# Editing a minibinder against a HAD family phosphatase

The target is a HAD family phosphatase from a Planctomycetota bacterium.

Target sequence: MPTLHARQYRQGLRLVGGGSTAHEETRTLSAATPIRGILLDVMDTVSHDPFYDEMPRILGMSFSEMLRLKHPTAWLDFECGRLAEEDFLARFFADGRAFDHETFRRAVFDAYRWLDGMEDLVDALVARRIPLGWVSNYSLWSEEVDRRLGLTRRAPWIFLSWKEGFRKPDARVFQVIRARWGMAPSETLFVDDREANVQAAAAAGFQTHLFRGEADLARRVAAAGLSG

Starting binder: GELTKEQLEHLQKVDKYLLDFFEENGLNNLDKDLYFNVIQFQDQLGRGIPEKTAIEWLKTKATEEEVELILKFYKYFKKQIKKEKKQ

Computed backbone of the complex, before any changes:
């Protein structure tokens, strides 16, 4: 787990970049392009994601039991807008067993909350007039995440997979972002907790930050010298 | 694409063996993105997409490290299916 995500990613970057001393000196002297706005992932970056703990607990089973019993594609189809909510819930279990859909939905929705420190960080950025945008792989349930956290009072949705029919790290995501965001990728900090999404954003020309918690992001933002 | 009964049964076996694979290799966290990539990769193969094509697709959806893990699982999965047929 830790060895596959962090160490391999960092080691891969180092091995690819061999012989870059001159580039590092040039970059230091030339200064990086100023960040003018921030794009934020939502689930497991800004909001708690109830998929792993709360959903199996509500159903009275372990996470492994839930994975064995659930329909293998219904969640992804719901996340990409290919299933209506009622059809997703009816298919949630592959064998079609009944369960209390309303109690399940409500309990999942009750678990949406800001990750520690993130509400304060986002509010501070808004107060400084730093442009923000939300970029999420999530279903229609993103509307309830917004209702509970007040996301759209703070920043617009720039991308939602359920509205577009595809998800990060598909390159098409970054075409949608370019059409809606209004700032150059090189002036934008793209923040996501998933290495594949960060790599895809970097390939699309964004400055990036792999999310590891509020304090780490706050340091990255401070280092960028952002001013409103 | 709605799944046939056979496709659903195939993917349920993928789910079972994926969990076994994670446990056997000391991998504690199966995140949603890794899971979706495994399911879509195996679904393509079950629909007759050539392995080379499915792997090229996978490389557009995952880090190099994640692709390596998914291919290691695929090899494991094929071995488990062979064991079932011998019994």
């Amino acid at each position: 787990m830790p060895t596959l995500h962090a160490r391999q990613y960092r080691q891969g970057l180092r091995l690819v970049g061999g012989g870059s001393t001159a580039h590092e000196e040039t970059r230091t002297l030339s200064a990086a392009t100023p960040i003018r706005g921030i794009l934020l992932d939502v689930m497991d970056t800004v909001s708690h994601d109830p998929f792993y703990d709360e959903m199996p607990r509500i159903l009275g089973m372990s996470f492994s039991e839930m994975l064995r019993l659930k329909h293998p594609t219904a969640w992804l189809d719901f996340e990409c807008g290919r299933l209506a909510e009622e059809d997703f819930l009816a298919r949630f279990f592959a064998d079609g067993r009944a369960f209390d859909h309303e109690t399940f939905r409500r309990a999942v929705f009750d678990a949406y909350r800001w990750l520690d420190g993130m509400e304060d960080l986002v509010d501070a950025l808004v107060a400084r007039r730093i442009p923000l945008g939300w970029v999420s792989n999530y279903s229609l349930w993103s509307e309830e995440v917004d209702r509970r956290l007040g996301l759209t009072r703070r920043a617009p949705w720039i991308f939602l997979s359920w509205k577009e029919g595809f998800r990060k790290p598909d390159a098409r995501v970054f075409q949608v972002i370019r059409a809606r965001w209004g700032m150059a990728p090189s002036e934008t900090l793209f923040v996501d907790d998933r290495e594949a999404n960060v790599q895809a954003a970097a390939a699309a020309g964004f400055q990036t930050h792999l999310f590891r918690g509020e304090a780490d992001l706050a340091r990255r933002v401070a280092a960028a010298g952002l001013s409103g | 694409g709605e799944l046939t009964k056979e496709q659903l049964e195939h993917l349920q076996k993928v789910d079972k063996y994926l969990l076994d694979f994670f446990e056997e290799n000391g991998l504690n966290n199966l995140d949603k993105d890794l899971y979706f990539n495994v399911i879509q990769f195996q679904d393509q193969l079950g629909r007759g997409i050539p392995e080379k094509t499915a792997i090229e697709w996978l490389k557009t959806k995952a880090t190099e490290e994640e692709v390596e893990l998914i291919l290691k699982f695929y090899k494991y999965f094929k071995k488990q299916i062979k064991k079932e047929k011998k019994q």

All structures and outcomes here are computed, and none has been checked by experiment.

## L8M/I39L

What happens when binder L8 becomes methionine and I39 becomes leucine?

Prediction: The mutant is predicted to bind far worse, so the starting design stays. L8 in helix 1 and I39 in helix 2 both rest against target P72. Neither replacement keeps a steady contact, and the binder shifts, losing its E2 salt bridge to target R91. Shape may matter around P72, though neither edit is tested alone.

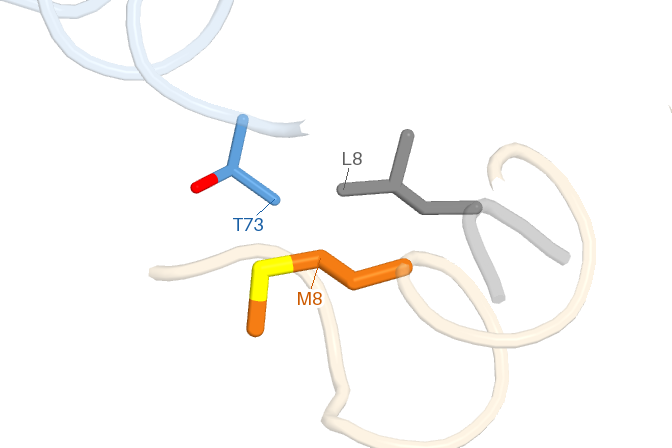
L8M near target T73, with the old binder overlaid on the new pose (old side chain gray, new orange, target residues blue). Only one of the repeated predictions is pictured each time, with dashes for its possible hydrogen bonds; the text follows the consensus of the predictions, so the two can differ.

## K32L

How does leucine compare with lysine at binder position 32, in helix 2?

Prediction: K32L is predicted to be helpful and gives the best design so far. Leucine gives up a salt bridge to target D49, keeps the contacts with F51 and Y52, including a backbone hydrogen bond to Y52, and reaches W75 as the binder shifts. This aromatic patch probably suits a nonpolar side chain better than a charged one.

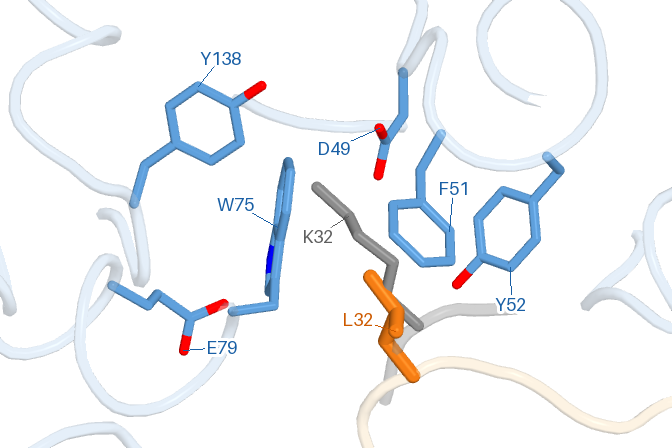
K32L among target D49, F51, Y52 and W75.

## D20L

What does replacing binder D20, in helix 1, with leucine do?

Prediction: D20L is predicted to be harmless, but is not kept. The salt bridge to target R68 disappears and leucine finds no lasting partner, suggesting that this charge pair contributes little.

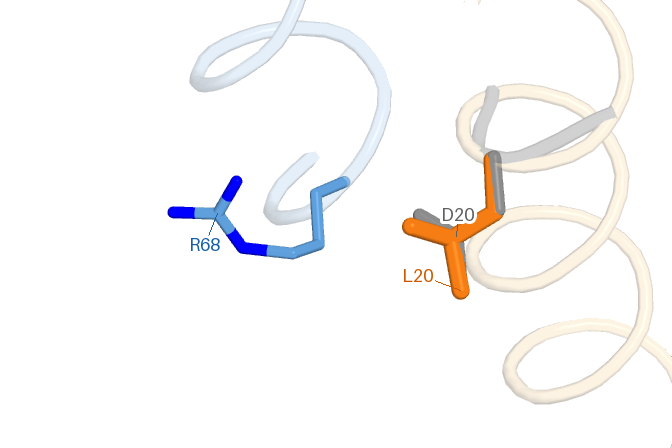
D20L beside target R68.

## L11Y/L32I

How does the binder fare with tyrosine at 11 and isoleucine at 32?

Prediction: It is predicted to bind far worse, and both edits are dropped. Binder L11 lies against target P72, and L32 against F51, Y52 and W75, but the mutant cannot be placed reliably. Tyrosine may be too bulky beside P72, although this pair alone cannot show which edit is responsible.

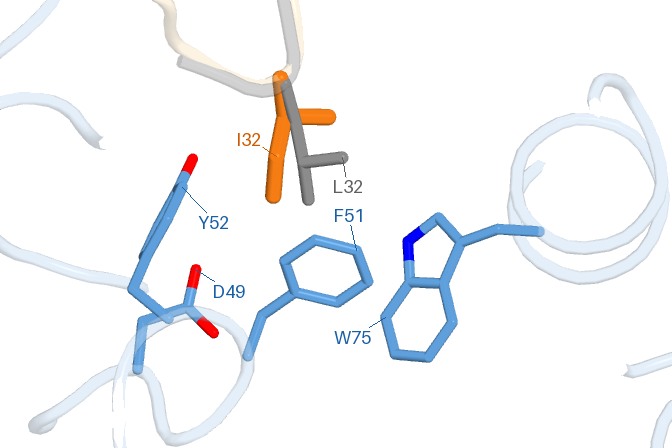
L32I overlaid on the earlier pose, near target F51, Y52 and W75.

## F36N

What follows when binder F36, in helix 2, becomes asparagine?

Prediction: Predicted binding is about the same, and F36 stays. Its ring meets target W75 and L76, whereas asparagine reaches only L76. Elsewhere, binder L30 gains contact with target L67, and binder Y35 loses its hydrogen bond to target K70. The ring at 36 appears dispensable.

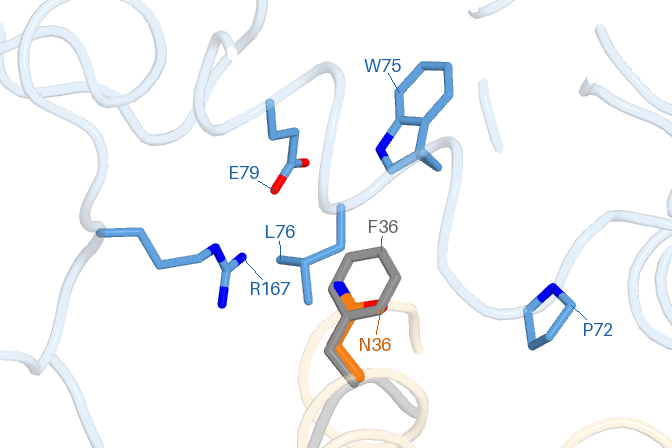
F36N beside target W75 and L76.

## L19Q/A62M

What is the effect of glutamine at binder position 19 together with methionine at 62?

Prediction: The pair is predicted to be very harmful and is discarded. Binder L19, in helix 1, nestles against target S64, L67 and R68, while loop residue A62 only grazes target A196. The mutant has no dependable pose. A polar group at the packed position 19 is a plausible cause, but A62M could contribute.

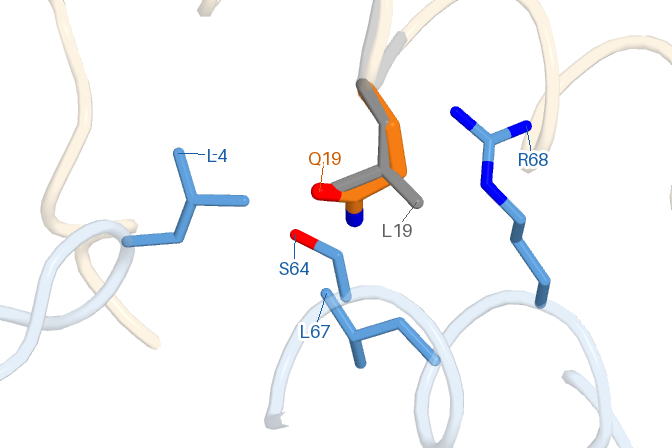
L19Q overlaid on the earlier pose, near target S64, L67 and R68.

## E2F/D15M

What if the binder's acidic E2 and D15 become phenylalanine and methionine?

Prediction: This mutant is predicted to bind far worse, so neither edit is kept. Binder E2, in a loop, forms a salt bridge with target R91, and D15, in helix 1, brushes target L67, K70 and P72. Losing the bridge or adding bulk could matter, but the mutant's placement is too uncertain to tell.

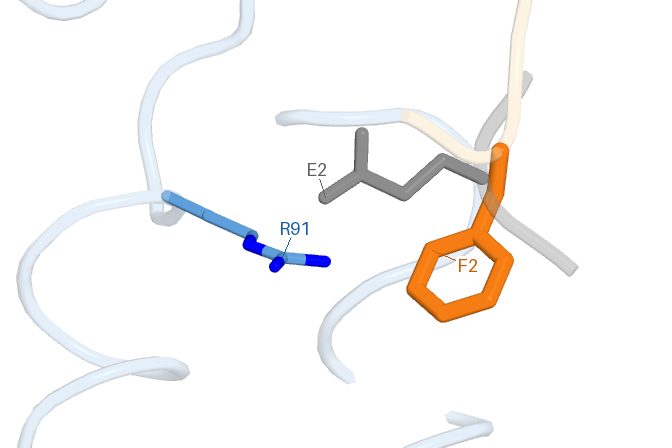
E2F beside target R91.

## D33W

How does tryptophan serve in place of binder D33, in helix 2?

Prediction: D33W is predicted to be very harmful, and aspartate stays. D33 forms salt bridges with target R167 and R194, and with tryptophan no reliable pose emerges. These arginines probably favor a small, negative partner over a large, neutral ring.

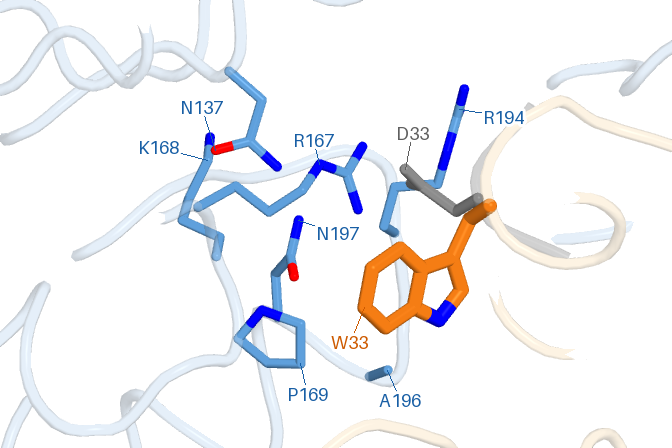
D33W overlaid on the earlier pose, near target R167 and R194.

## N28D

What does a negative charge do at binder loop position 28?

Prediction: N28D is predicted to be harmless and is not carried forward. Asparagine only skims target T3, and aspartate holds no steady contact, so little seems to depend on this side chain.

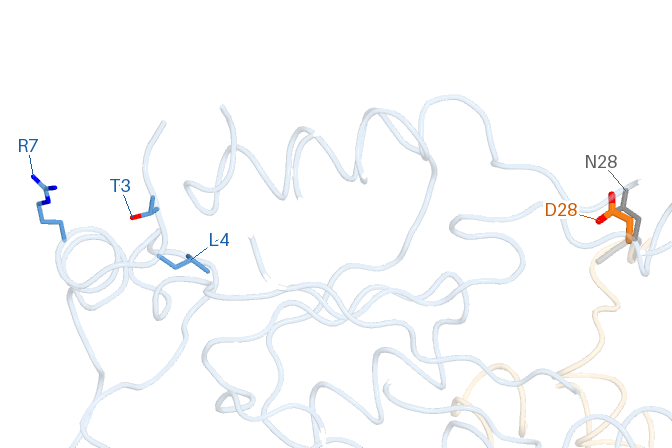
N28D near target T3, L4 and R7.

## L19K/L32I

What results from pairing lysine at binder position 19 with isoleucine at 32?

Prediction: Far worse binding is predicted, and the best design so far stands. The binder shifts, and K19 retains target S64 but loses L67 and R68. I32 preserves the contacts of L32, which points toward lysine as the cause, perhaps through repulsion by target R68.

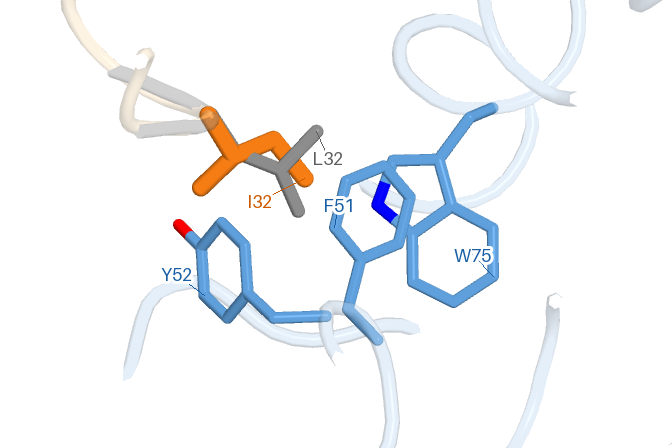
L32I against target F51, Y52 and W75.

## L32H

How does histidine compare with leucine at binder position 32?

Prediction: The histidine mutant is predicted to bind worse, so leucine remains. Contacts with target F51 and Y52 survive, as does the backbone hydrogen bond, but W75 is lost. A polar ring may suit this aromatic patch less well than an aliphatic side chain.

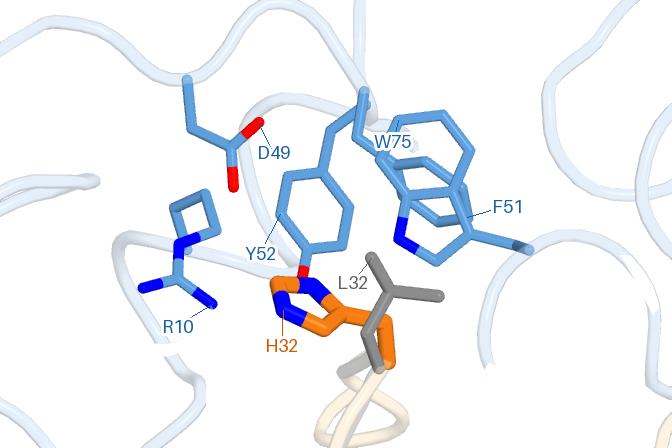
L32H near target F51, Y52 and W75.

## D15A/L19V

What happens when binder helix 1 carries alanine at 15 and valine at 19?

Prediction: The mutant is predicted to bind better, and both edits join K32L in the best design so far. V19 keeps target S64, L67 and R68, while A15 retains only a light touch on L67. Binder L8, Q12 and K16 gain contacts with target H71, A94 and R68, respectively. Binder L32 loses its packing against target Y52, and binder Y35 its hydrogen bond to K70. Smaller side chains may let helix 1 settle closer, though neither edit can be credited alone.

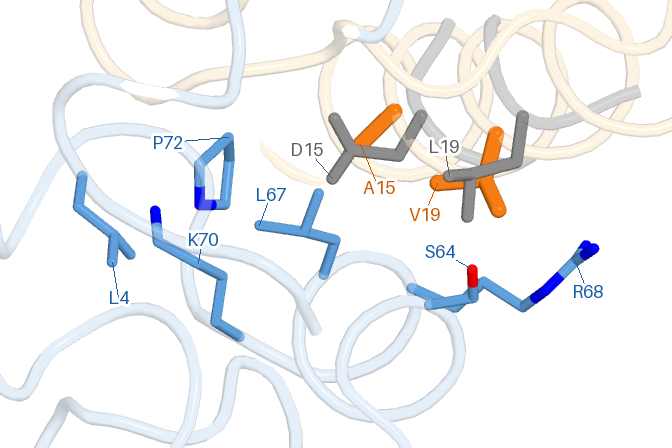
D15A/L19V near target S64, L67, R68, K70 and P72.

## V19Y

What does tyrosine do in place of binder V19?

Prediction: V19Y is predicted to be harmful, and valine is retained. Tyrosine touches target S64 and R68 but loses L67, and binder E23 loses its hydrogen bond to S64 and salt bridge to R68. The large ring probably fits poorly and disturbs its neighbor.

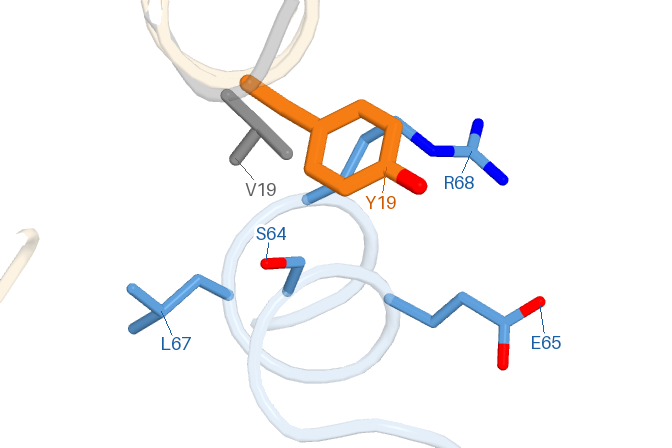
V19Y beside target S64, L67 and R68.

## L32I

How does isoleucine at binder position 32 fare on its own?

Prediction: L32I is predicted to be harmless, though leucine stays. Isoleucine keeps target F51 and the backbone hydrogen bond to Y52 but loses W75, and binder D31 loses its salt bridge to target R7. Aliphatic character may therefore matter more than reaching W75. This also casts suspicion on L11Y and L19K in the earlier pairs, although those lack D15A/L19V.

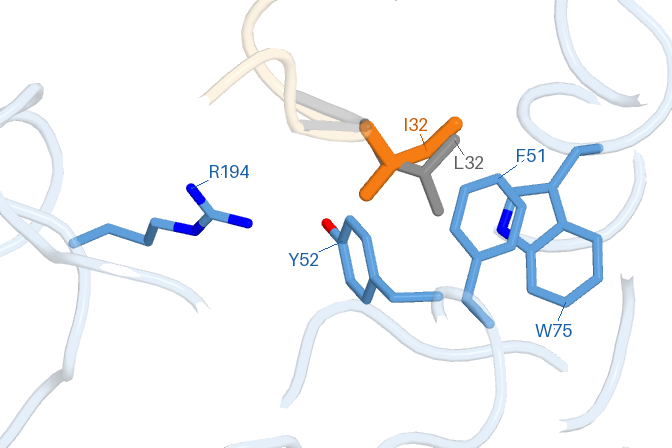
L32I near target F51, Y52, W75 and R194.

## Y35F

What is the effect of removing the hydroxyl from binder Y35, in helix 2?

Prediction: Y35F is predicted to bind far worse and is dropped. Tyrosine lies against target L67, K70 and P72, whereas phenylalanine has no steady contact and the binder adopts another pose. The contacts do not explain why, since the hydrogen bond to K70 is already absent from the best design so far.

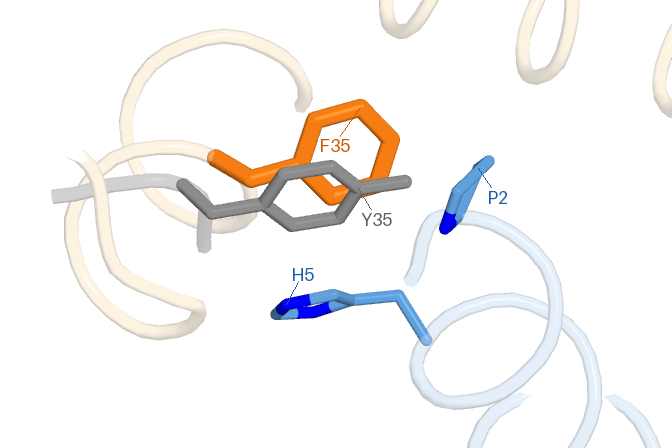
Y35F near target P2 and H5, with the old binder overlaid on the new pose.

## D15A/L19V/K32L

The overall best design carries these three edits and is predicted to bind far better than the start, with a confidently modelled interface.

Final binder: GELTKEQLEHLQKVAKYLVDFFEENGLNNLDLDLYFNVIQFQDQLGRGIPEKTAIEWLKTKATEEEVELILKFYKYFKKQIKKEKKQ

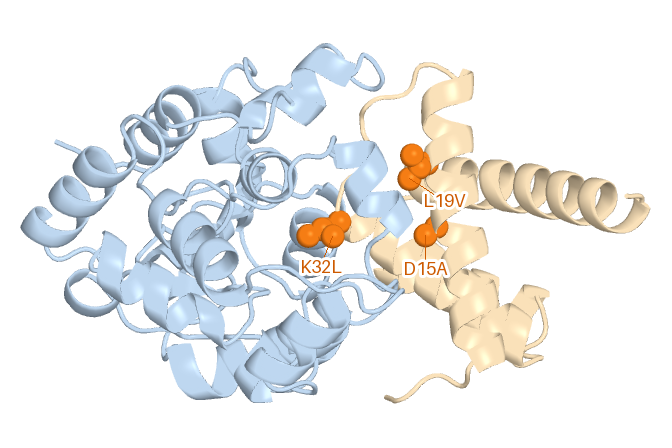
The final complex, with the target pale blue, the binder pale orange and the side chains of D15A/L19V/K32L as orange spheres.

## What this target wants from a binder

The predictions favor leucine or isoleucine at binder position 32, facing the aromatic patch around target F51. They favor a compact nonpolar residue at 19 against target S64, L67 and R68, with valine plus alanine at 15 the best combination tried. They also favor keeping binder D33 for target R167 and R194, and binder Y35 against target L67, K70 and P72. Paired edits give less direct support for keeping binder L8, L11 and I39 around target P72, and binder E2 beside target R91.

On the binder, the predictions argue against lysine or histidine at 32, tryptophan at 33, phenylalanine at 35, and tyrosine or, probably, other polar residues at 19. Positions 20, 28 and 36 each tolerate the one substitution tried.